Side-chain replacements in a minibinder against a Pseudomonas DUF3142 domain-containing protein

The surface covered by the binder comprised an exposed strand of the target, a neighboring helix with hydrophobic side chains, and a mixed patch of acidic and basic residues. All structures and binding effects described here were predicted by computation, and none was measured.

Target sequence: MLGLLAGCQPDPATPLDQQLYVWQRQWRPAHEQALAESRADFSTLRVLALQAQPGAGGSRALVDLPRLEADGRPLIAVVRLDGQLPALDLEGARVQIGQMLTDWQAAGVKLTGLEIDHDSASARLSGYTDFLLKLRGQLPSGLKLSITA

Starting binder, 65 residues: GITVYAFLRPDGKFLFEFEFDDDDSDDERRRAIEQSFAFAERYGPKAPADAELPPGSTVIAPLAP

This is the structural model for those sequences.
Amino acid sequence: MLGLLAGCQPDPATPLDQQLYVWQRQWRPAHEQALAESRADFSTLRVLALQAQPGAGGSRALVDLPRLEADGRPLIAVVRLDGQLPALDLEGARVQIGQMLTDWQAAGVKLTGLEIDHDSASARLSGYTDFLLKLRGQLPSGLKLSITA
Amino acid sequence: GITVYAFLRPDGKFLFEFEFDDDDSDDERRRAIEQSFAFAERYGPKAPADAELPPGSTVIAPLAP
Repeated sequence: MLGLLAGCQPDPATPLDQQLYVWQRQWRPAHEQALAESRADFSTLRVLALQAQPGAGGSRALVDLPRLEADGRPLIAVVRLDGQLPALDLEGARVQIGQMLTDWQAAGVKLTGLEIDHDSASARLSGYTDFLLKLRGQLPSGLKLSITA
Repeated sequence: GITVYAFLRPDGKFLFEFEFDDDDSDDERRRAIEQSFAFAERYGPKAPADAELPPGSTVIAPLAP
């Protein structure tokens, strides 16, 4: 049943030490050069795209989409869910994720995956699992879903 | 079943990557998600010295919050 992490199976995913997290909410010119130089050591990018907070709708990271399009590395968009899940508008977050995906695709940015980053203290609620299932159903079939816990 | 890769981040969280297929039922997907949470609970705040992780799993520190 739990074949997870058995280690005897087909090729593992790209190691995380070759995947660069870009957590900046606002990209600045100094970060652009660091991103370019990172190509020597990192084959994959995980870029903060959207952050949902209690009491407010989600907010977009101010990402340099033309630079991401030109970069060309495999790219995972990261969505942060801050605070406790009952205080978040999870349905609204799904809508905003859909809009973000549409906007990034319109800019020519191709994603290989989406990551939901959430404090594991509240991740065990049944509402979170329902949110993830609904989210999976609205994502393109080729887009991988990852979560933190 | 559904293949799930687990990675350990520097901040102690697990990252689970699911290989969902359009053919997977909601029950199968729910089970994969719930088993990942159970795994994280069992090995969670402890760095799992003897937990089985995929080969090549390593940790990348966040650049900024």

The binder's second strand paired with target L145 to A149, while its helix lay against target R124 to R136. Each step was built on, and compared with, the best design so far, called the reference. Replacements always refer to the binder.

Step 1 was R9L+I33W+T58F. Binder R9 had formed salt bridges with target E115 and D117, I33 had rested on target L132 and L133, and T58 had grazed a target loop. The variant was disfavored by the calculation. The binder shifted, W33 additionally reached target R136 and L145, and F58 made no lasting contact. L9 lost the salt bridges, a plausible cost, although the three effects could not be separated.

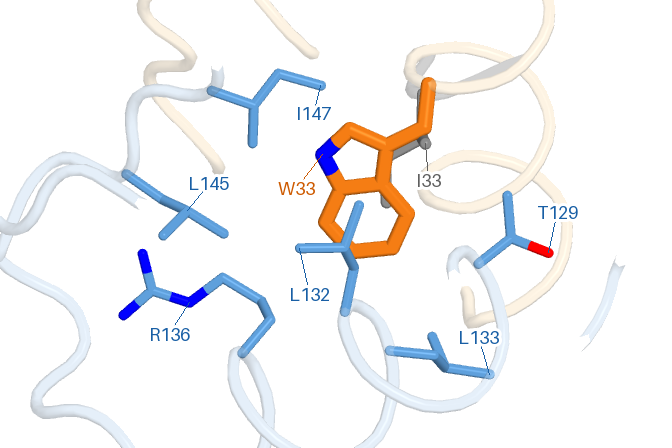
I33W with target L132, L133, R136 and L145; in the close-ups, old side chains are gray, new ones orange and target residues blue. In every panel, a dashed line is a polar contact in that particular model; only those that persist from model to model count as bonds in the text.

Step 2 combined L15V+F20Y+V59Y. Binder L15 had lain against target L16, E115 and S146, F20 against target R136, and V59 had only brushed the target. The score was essentially unchanged, and the reference stayed. In a shifted pose, V15 touched the target lightly, Y20 kept R136, and Y59 had no stable partner. Contacts gained and lost along the binder's first strand may have balanced.

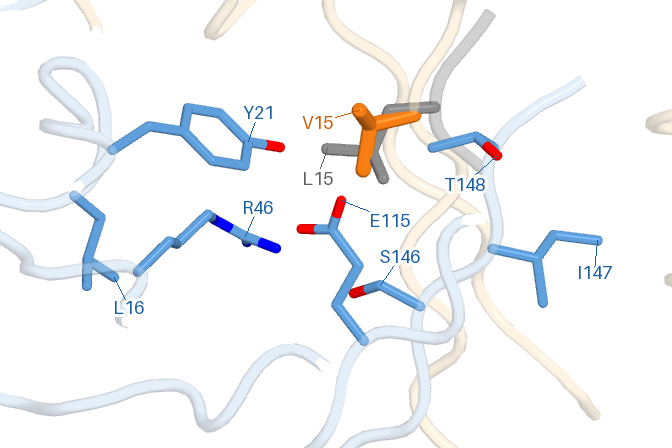
L15V with target L16, E115 and S146.

Step 3 introduced L15E+R29K, at the same leucine and at a helix arginine that had leaned on target R136. This design was inferior by the score. The pose moved, and K29 met target L133. E15 gained a salt bridge to target R46 and hydrogen bonds to S146 and T148, but sat near target E115, whose like charge may have offset those gains.

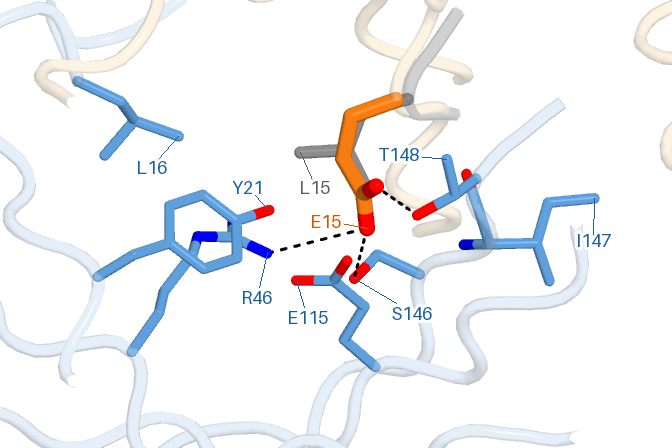
L15E with target R46, E115, S146 and T148.

Step 4 paired Y5E+L15V. Binder Y5 had hydrogen-bonded to the backbone of target D11 and covered P12 and A13, while L15 had met target L16, E115 and S146. The calculation favored the pair, which became the reference. E5 made no lasting contact and V15 only light ones, but the binder resettled with F7 on target Q19 and R46, and R9 on target Y21. Similar contacts had appeared in step 2 without benefit, so they did not fully explain the gain.

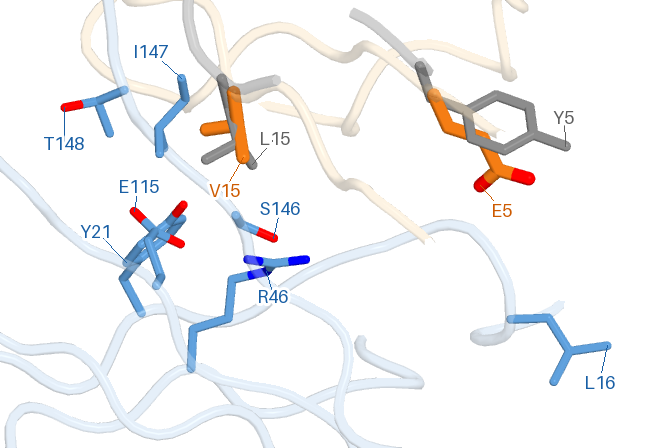
L15V and Y5E with target L16, Y21, R46, E115 and S146.

Step 5 made F16Y+D22F+F37V. Binder F16 had paired with the backbone of target I147 and touched A149, D22 had grazed target S141, and F37 had nestled among target Y128, L132, I147 and A149. The calculation strongly disfavored the variant. No binding mode could be placed reliably, so new contacts could not be read. Shrinking F37 may have hollowed out the hydrophobic center, though the other replacements could have contributed.

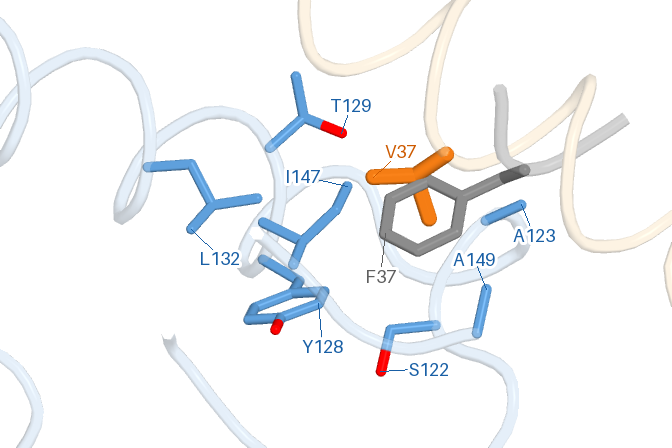
F37V, laid onto the earlier design's pose, with target Y128, L132, I147 and A149.

Step 6 was F7I alone, replacing the ring that lay on target Q19 and R46. It proved inferior by the score. I7 scarcely reached either residue, the pose shifted, and binder R9 lost its salt bridge to target E115. A flat ring probably covered these long polar side chains better than a short, branched group.

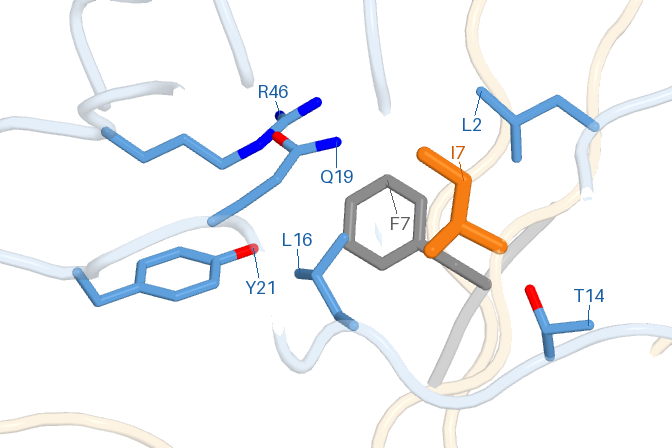
F7I with target Q19 and R46.

Step 7 brought F7R+R9E. Binder F7 had covered target Q19 and R46, and R9 had engaged target Y21, E115 and D117. By the score, the result was far inferior. In an altered pose, R7 formed a salt bridge with target D17 but approached R46, while E9 hydrogen-bonded to target Y21 but approached E115. Each new charge thus faced a like charge, and repulsion was the likely cause.

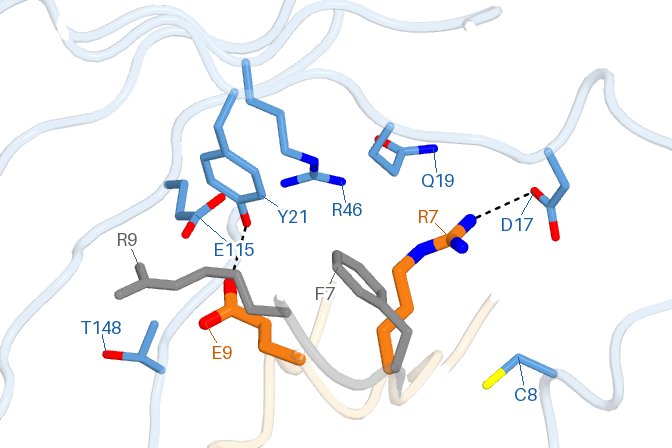
R9E and F7R with target D17, Y21, R46 and E115.

Step 8 joined R9L+V59P, changing the arginine that bridged to target E115 and D117 and a valine with no regular target contact. The calculation disfavored it. L9 merely grazed target Y21, P59 stayed clear, and binder F7 left target R46. The missing salt bridges offered one explanation, and proline, which lacks a backbone hydrogen-bond donor, may also have disturbed the binder's third strand.

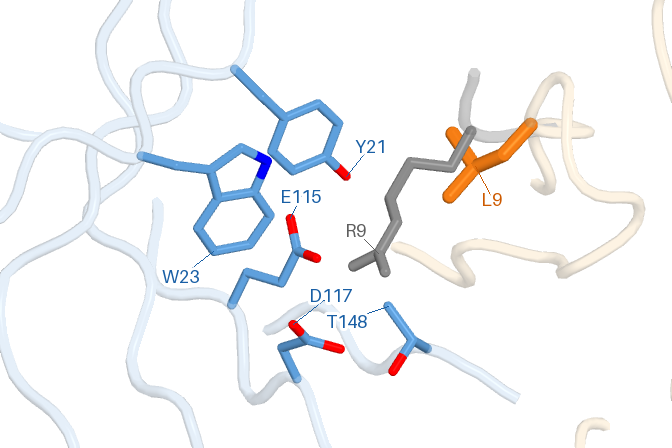
R9L with target Y21, E115 and D117.

Step 9 tested F16H+E19K. Binder F16 had paired with target I147 and rested on A149, and E19 had formed a salt bridge with target K144. The variant was inferior by the score. H16 kept the backbone bond but lost A149, and K19 hardly touched K144. Reduced hydrophobic cover and the lost charge pair could each have mattered.

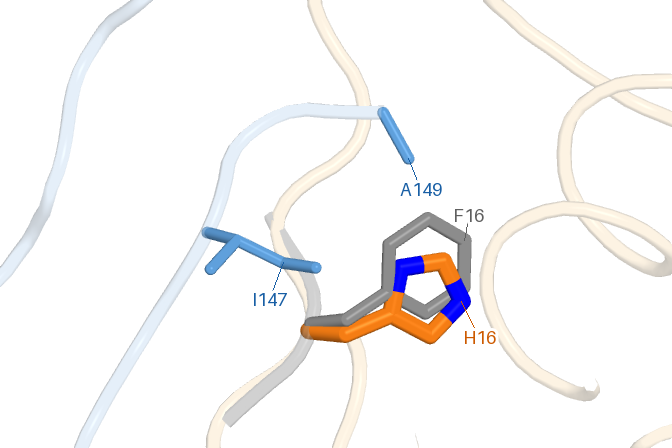
F16H with target I147 and A149.

In step 10, the replacements were E17R+D26N. Binder E17 had made salt bridges with target R46 and K144 and a hydrogen bond to S146, whereas D26 had only skimmed target L133. This combination was disfavored by the calculation. The binder moved, and R17 bonded to target E115 and Y21 but lay close to the positive R46. N26 remained marginal, so the charge reversal seemed the likelier cause.

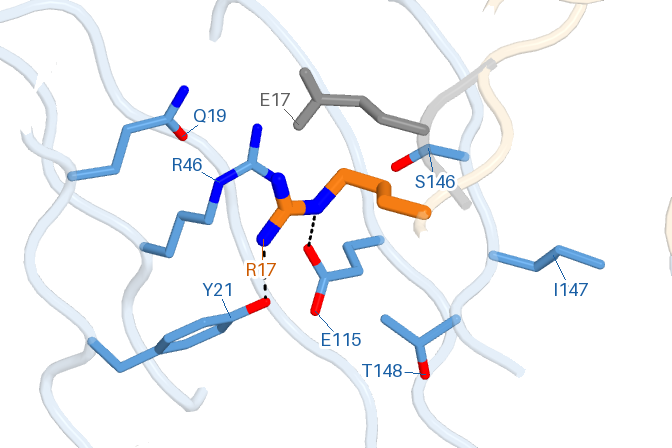
E17R, with the old binder laid onto the new pose, and target Y21, R46, E115 and S146.

Step 11 applied R9Y+D26E to the arginine held by target Y21, E115 and D117 and the aspartate near target L133. The score placed it as inferior to the reference. Y9 contacted and hydrogen-bonded to Y21, and E26 reached L133, but binder F7 slipped off target R46. A neutral ring apparently could not substitute for a positive charge beside the target's acids.

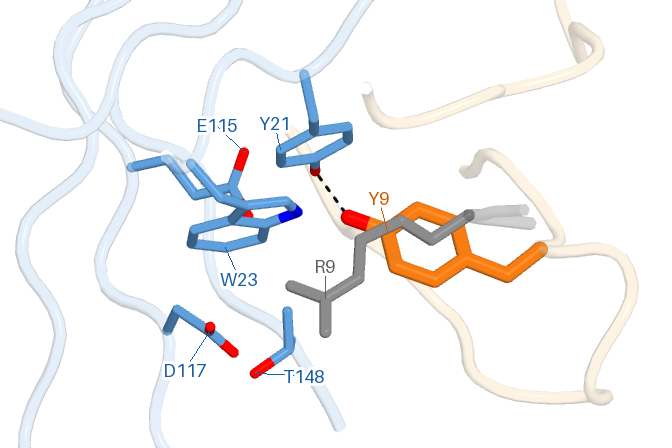
R9Y with target Y21, E115 and D117.

Step 12 comprised F7H+F16I+E19D. The old residues had met target Q19 and R46, I147 and A149, and K144, respectively. The calculation disfavored the set. The pose shifted, H7 moved to target L16, and I16 retained only its backbone bond. The shorter D19 lost the salt bridge to K144, as did binder E17. New backbone bonds from binder L8 to target T14 and L16 apparently did not compensate.

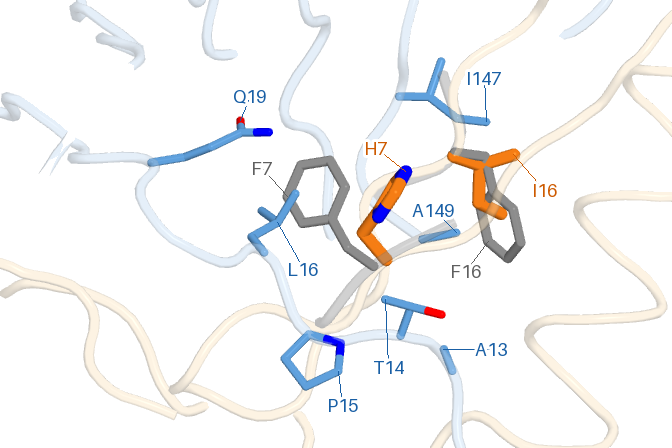
F16I and F7H with target L16, Q19, I147 and A149.

Step 13 was S57F, at a third-strand serine with no persistent target contact. It was superior by the score and became the reference. F57 also stayed off the target, so contacts did not explain the gain. Phenylalanine suits strands and may have steadied the binder's own fold.

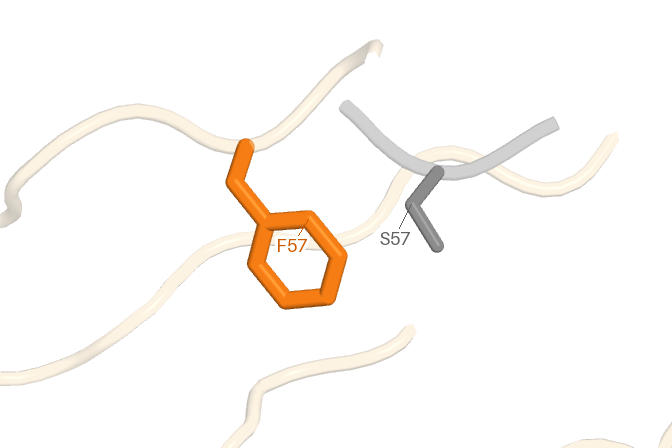
S57F, with the old binder laid onto the new pose and no target residue near enough to draw.

Step 14 made F7W+R9L+P62K. In this reference, binder F7 brushed target Q19 and R46, R9 lay on target Y21 and W23 and bridged to D117, and P62 had no steady partner. The variant was disfavored by the calculation. W7 gained nothing, K62 stayed clear, and L9 kept only Y21. Binder K13 also lost its salt bridge to D117, again pointing to lost charge pairing as a likely cost.

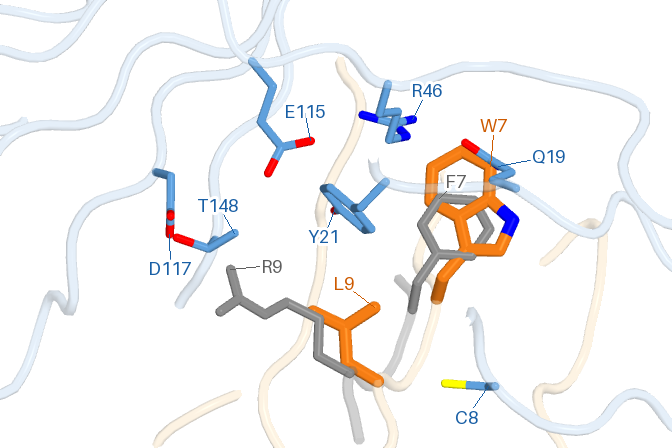
R9L and F7W with target Q19, Y21, R46 and D117.

Step 15 was F37N, at the helix residue seated among target A123, Y128, I147 and A149. This single replacement was far inferior by the score. N37 lost Y128 and made only faint contact with the others. A small polar amide presumably left this hydrophobic site unfilled, consistent with the suspected role of F37V in step 5.

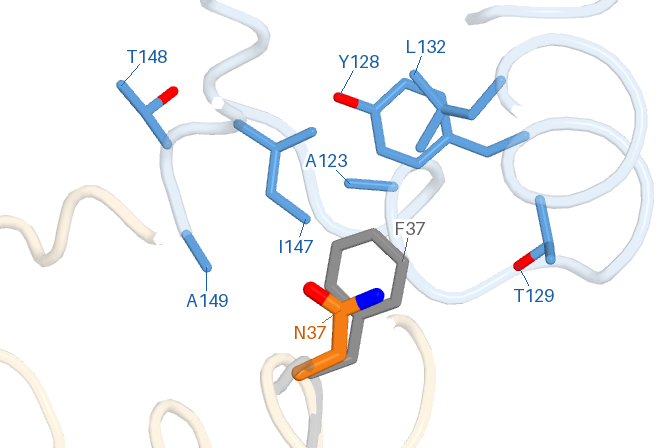
F37N with target A123, Y128, I147 and A149.

Step 16 combined A6I+R29V+A51V. Neither alanine had held a target contact, while binder R29 had lain on target L133 and R136. The calculation favored this design, and it became the reference. V29 kept L133, and I6 and V51 stayed off the target. Removing a positive charge beside R136 may have helped, as may better packing within the binder, but no replacement was tested alone.

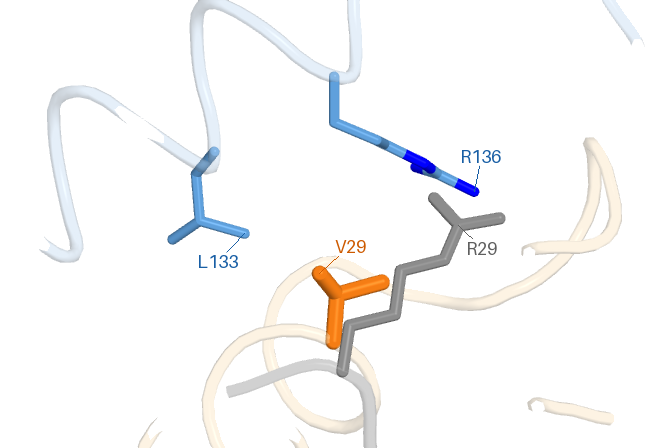
R29V with target L133 and R136.

That design was the best overall. It carried Y5E+A6I+L15V+R29V+A51V+S57F, had a confidently predicted interface, and was far superior to the start by the score.

Final binder: GITVEIFLRPDGKFVFEFEFDDDDSDDEVRRAIEQSFAFAERYGPKAPADVELPPGFTVIAPLAP

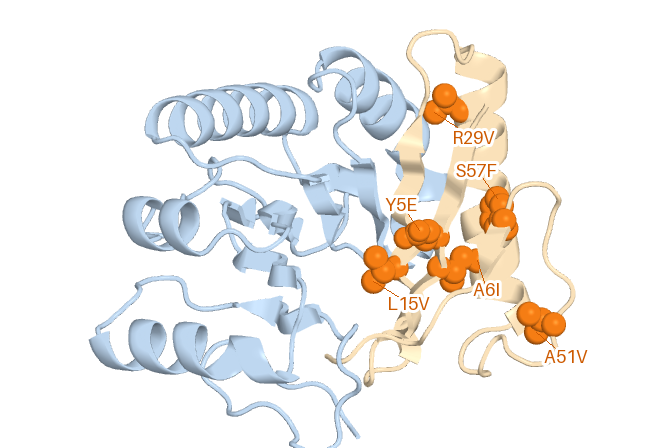
The whole final complex, with the target pale blue, the binder pale orange and side chains that differ from the start as orange spheres.

For this target, the predictions favored a binder strand paired through the backbones of F14, F16 and F18 with target A149, I147 and L145, backed by a helix with hydrophobic side chains at 29 and 33 against target L132 and L133. Single replacements supported a large hydrophobic ring at binder position 37, over target Y128, I147 and A149, and phenylalanine rather than isoleucine at 7. Evidence from combined replacements favored phenylalanine at 16, arginine at 9 facing target D117 and E115, and glutamates at 17 and 19 facing target R46 and K144. Salt bridges from binder R30 and E41 to target D130 and R124 were present but untested.

The predictions argued against a small or polar residue at binder position 37, an uncharged one at 9, and like charges beside target R46 or E115, even when a new salt bridge formed. They favored keeping the paired strand and its charge pattern intact while exploring positions at or beyond the edge of the interface.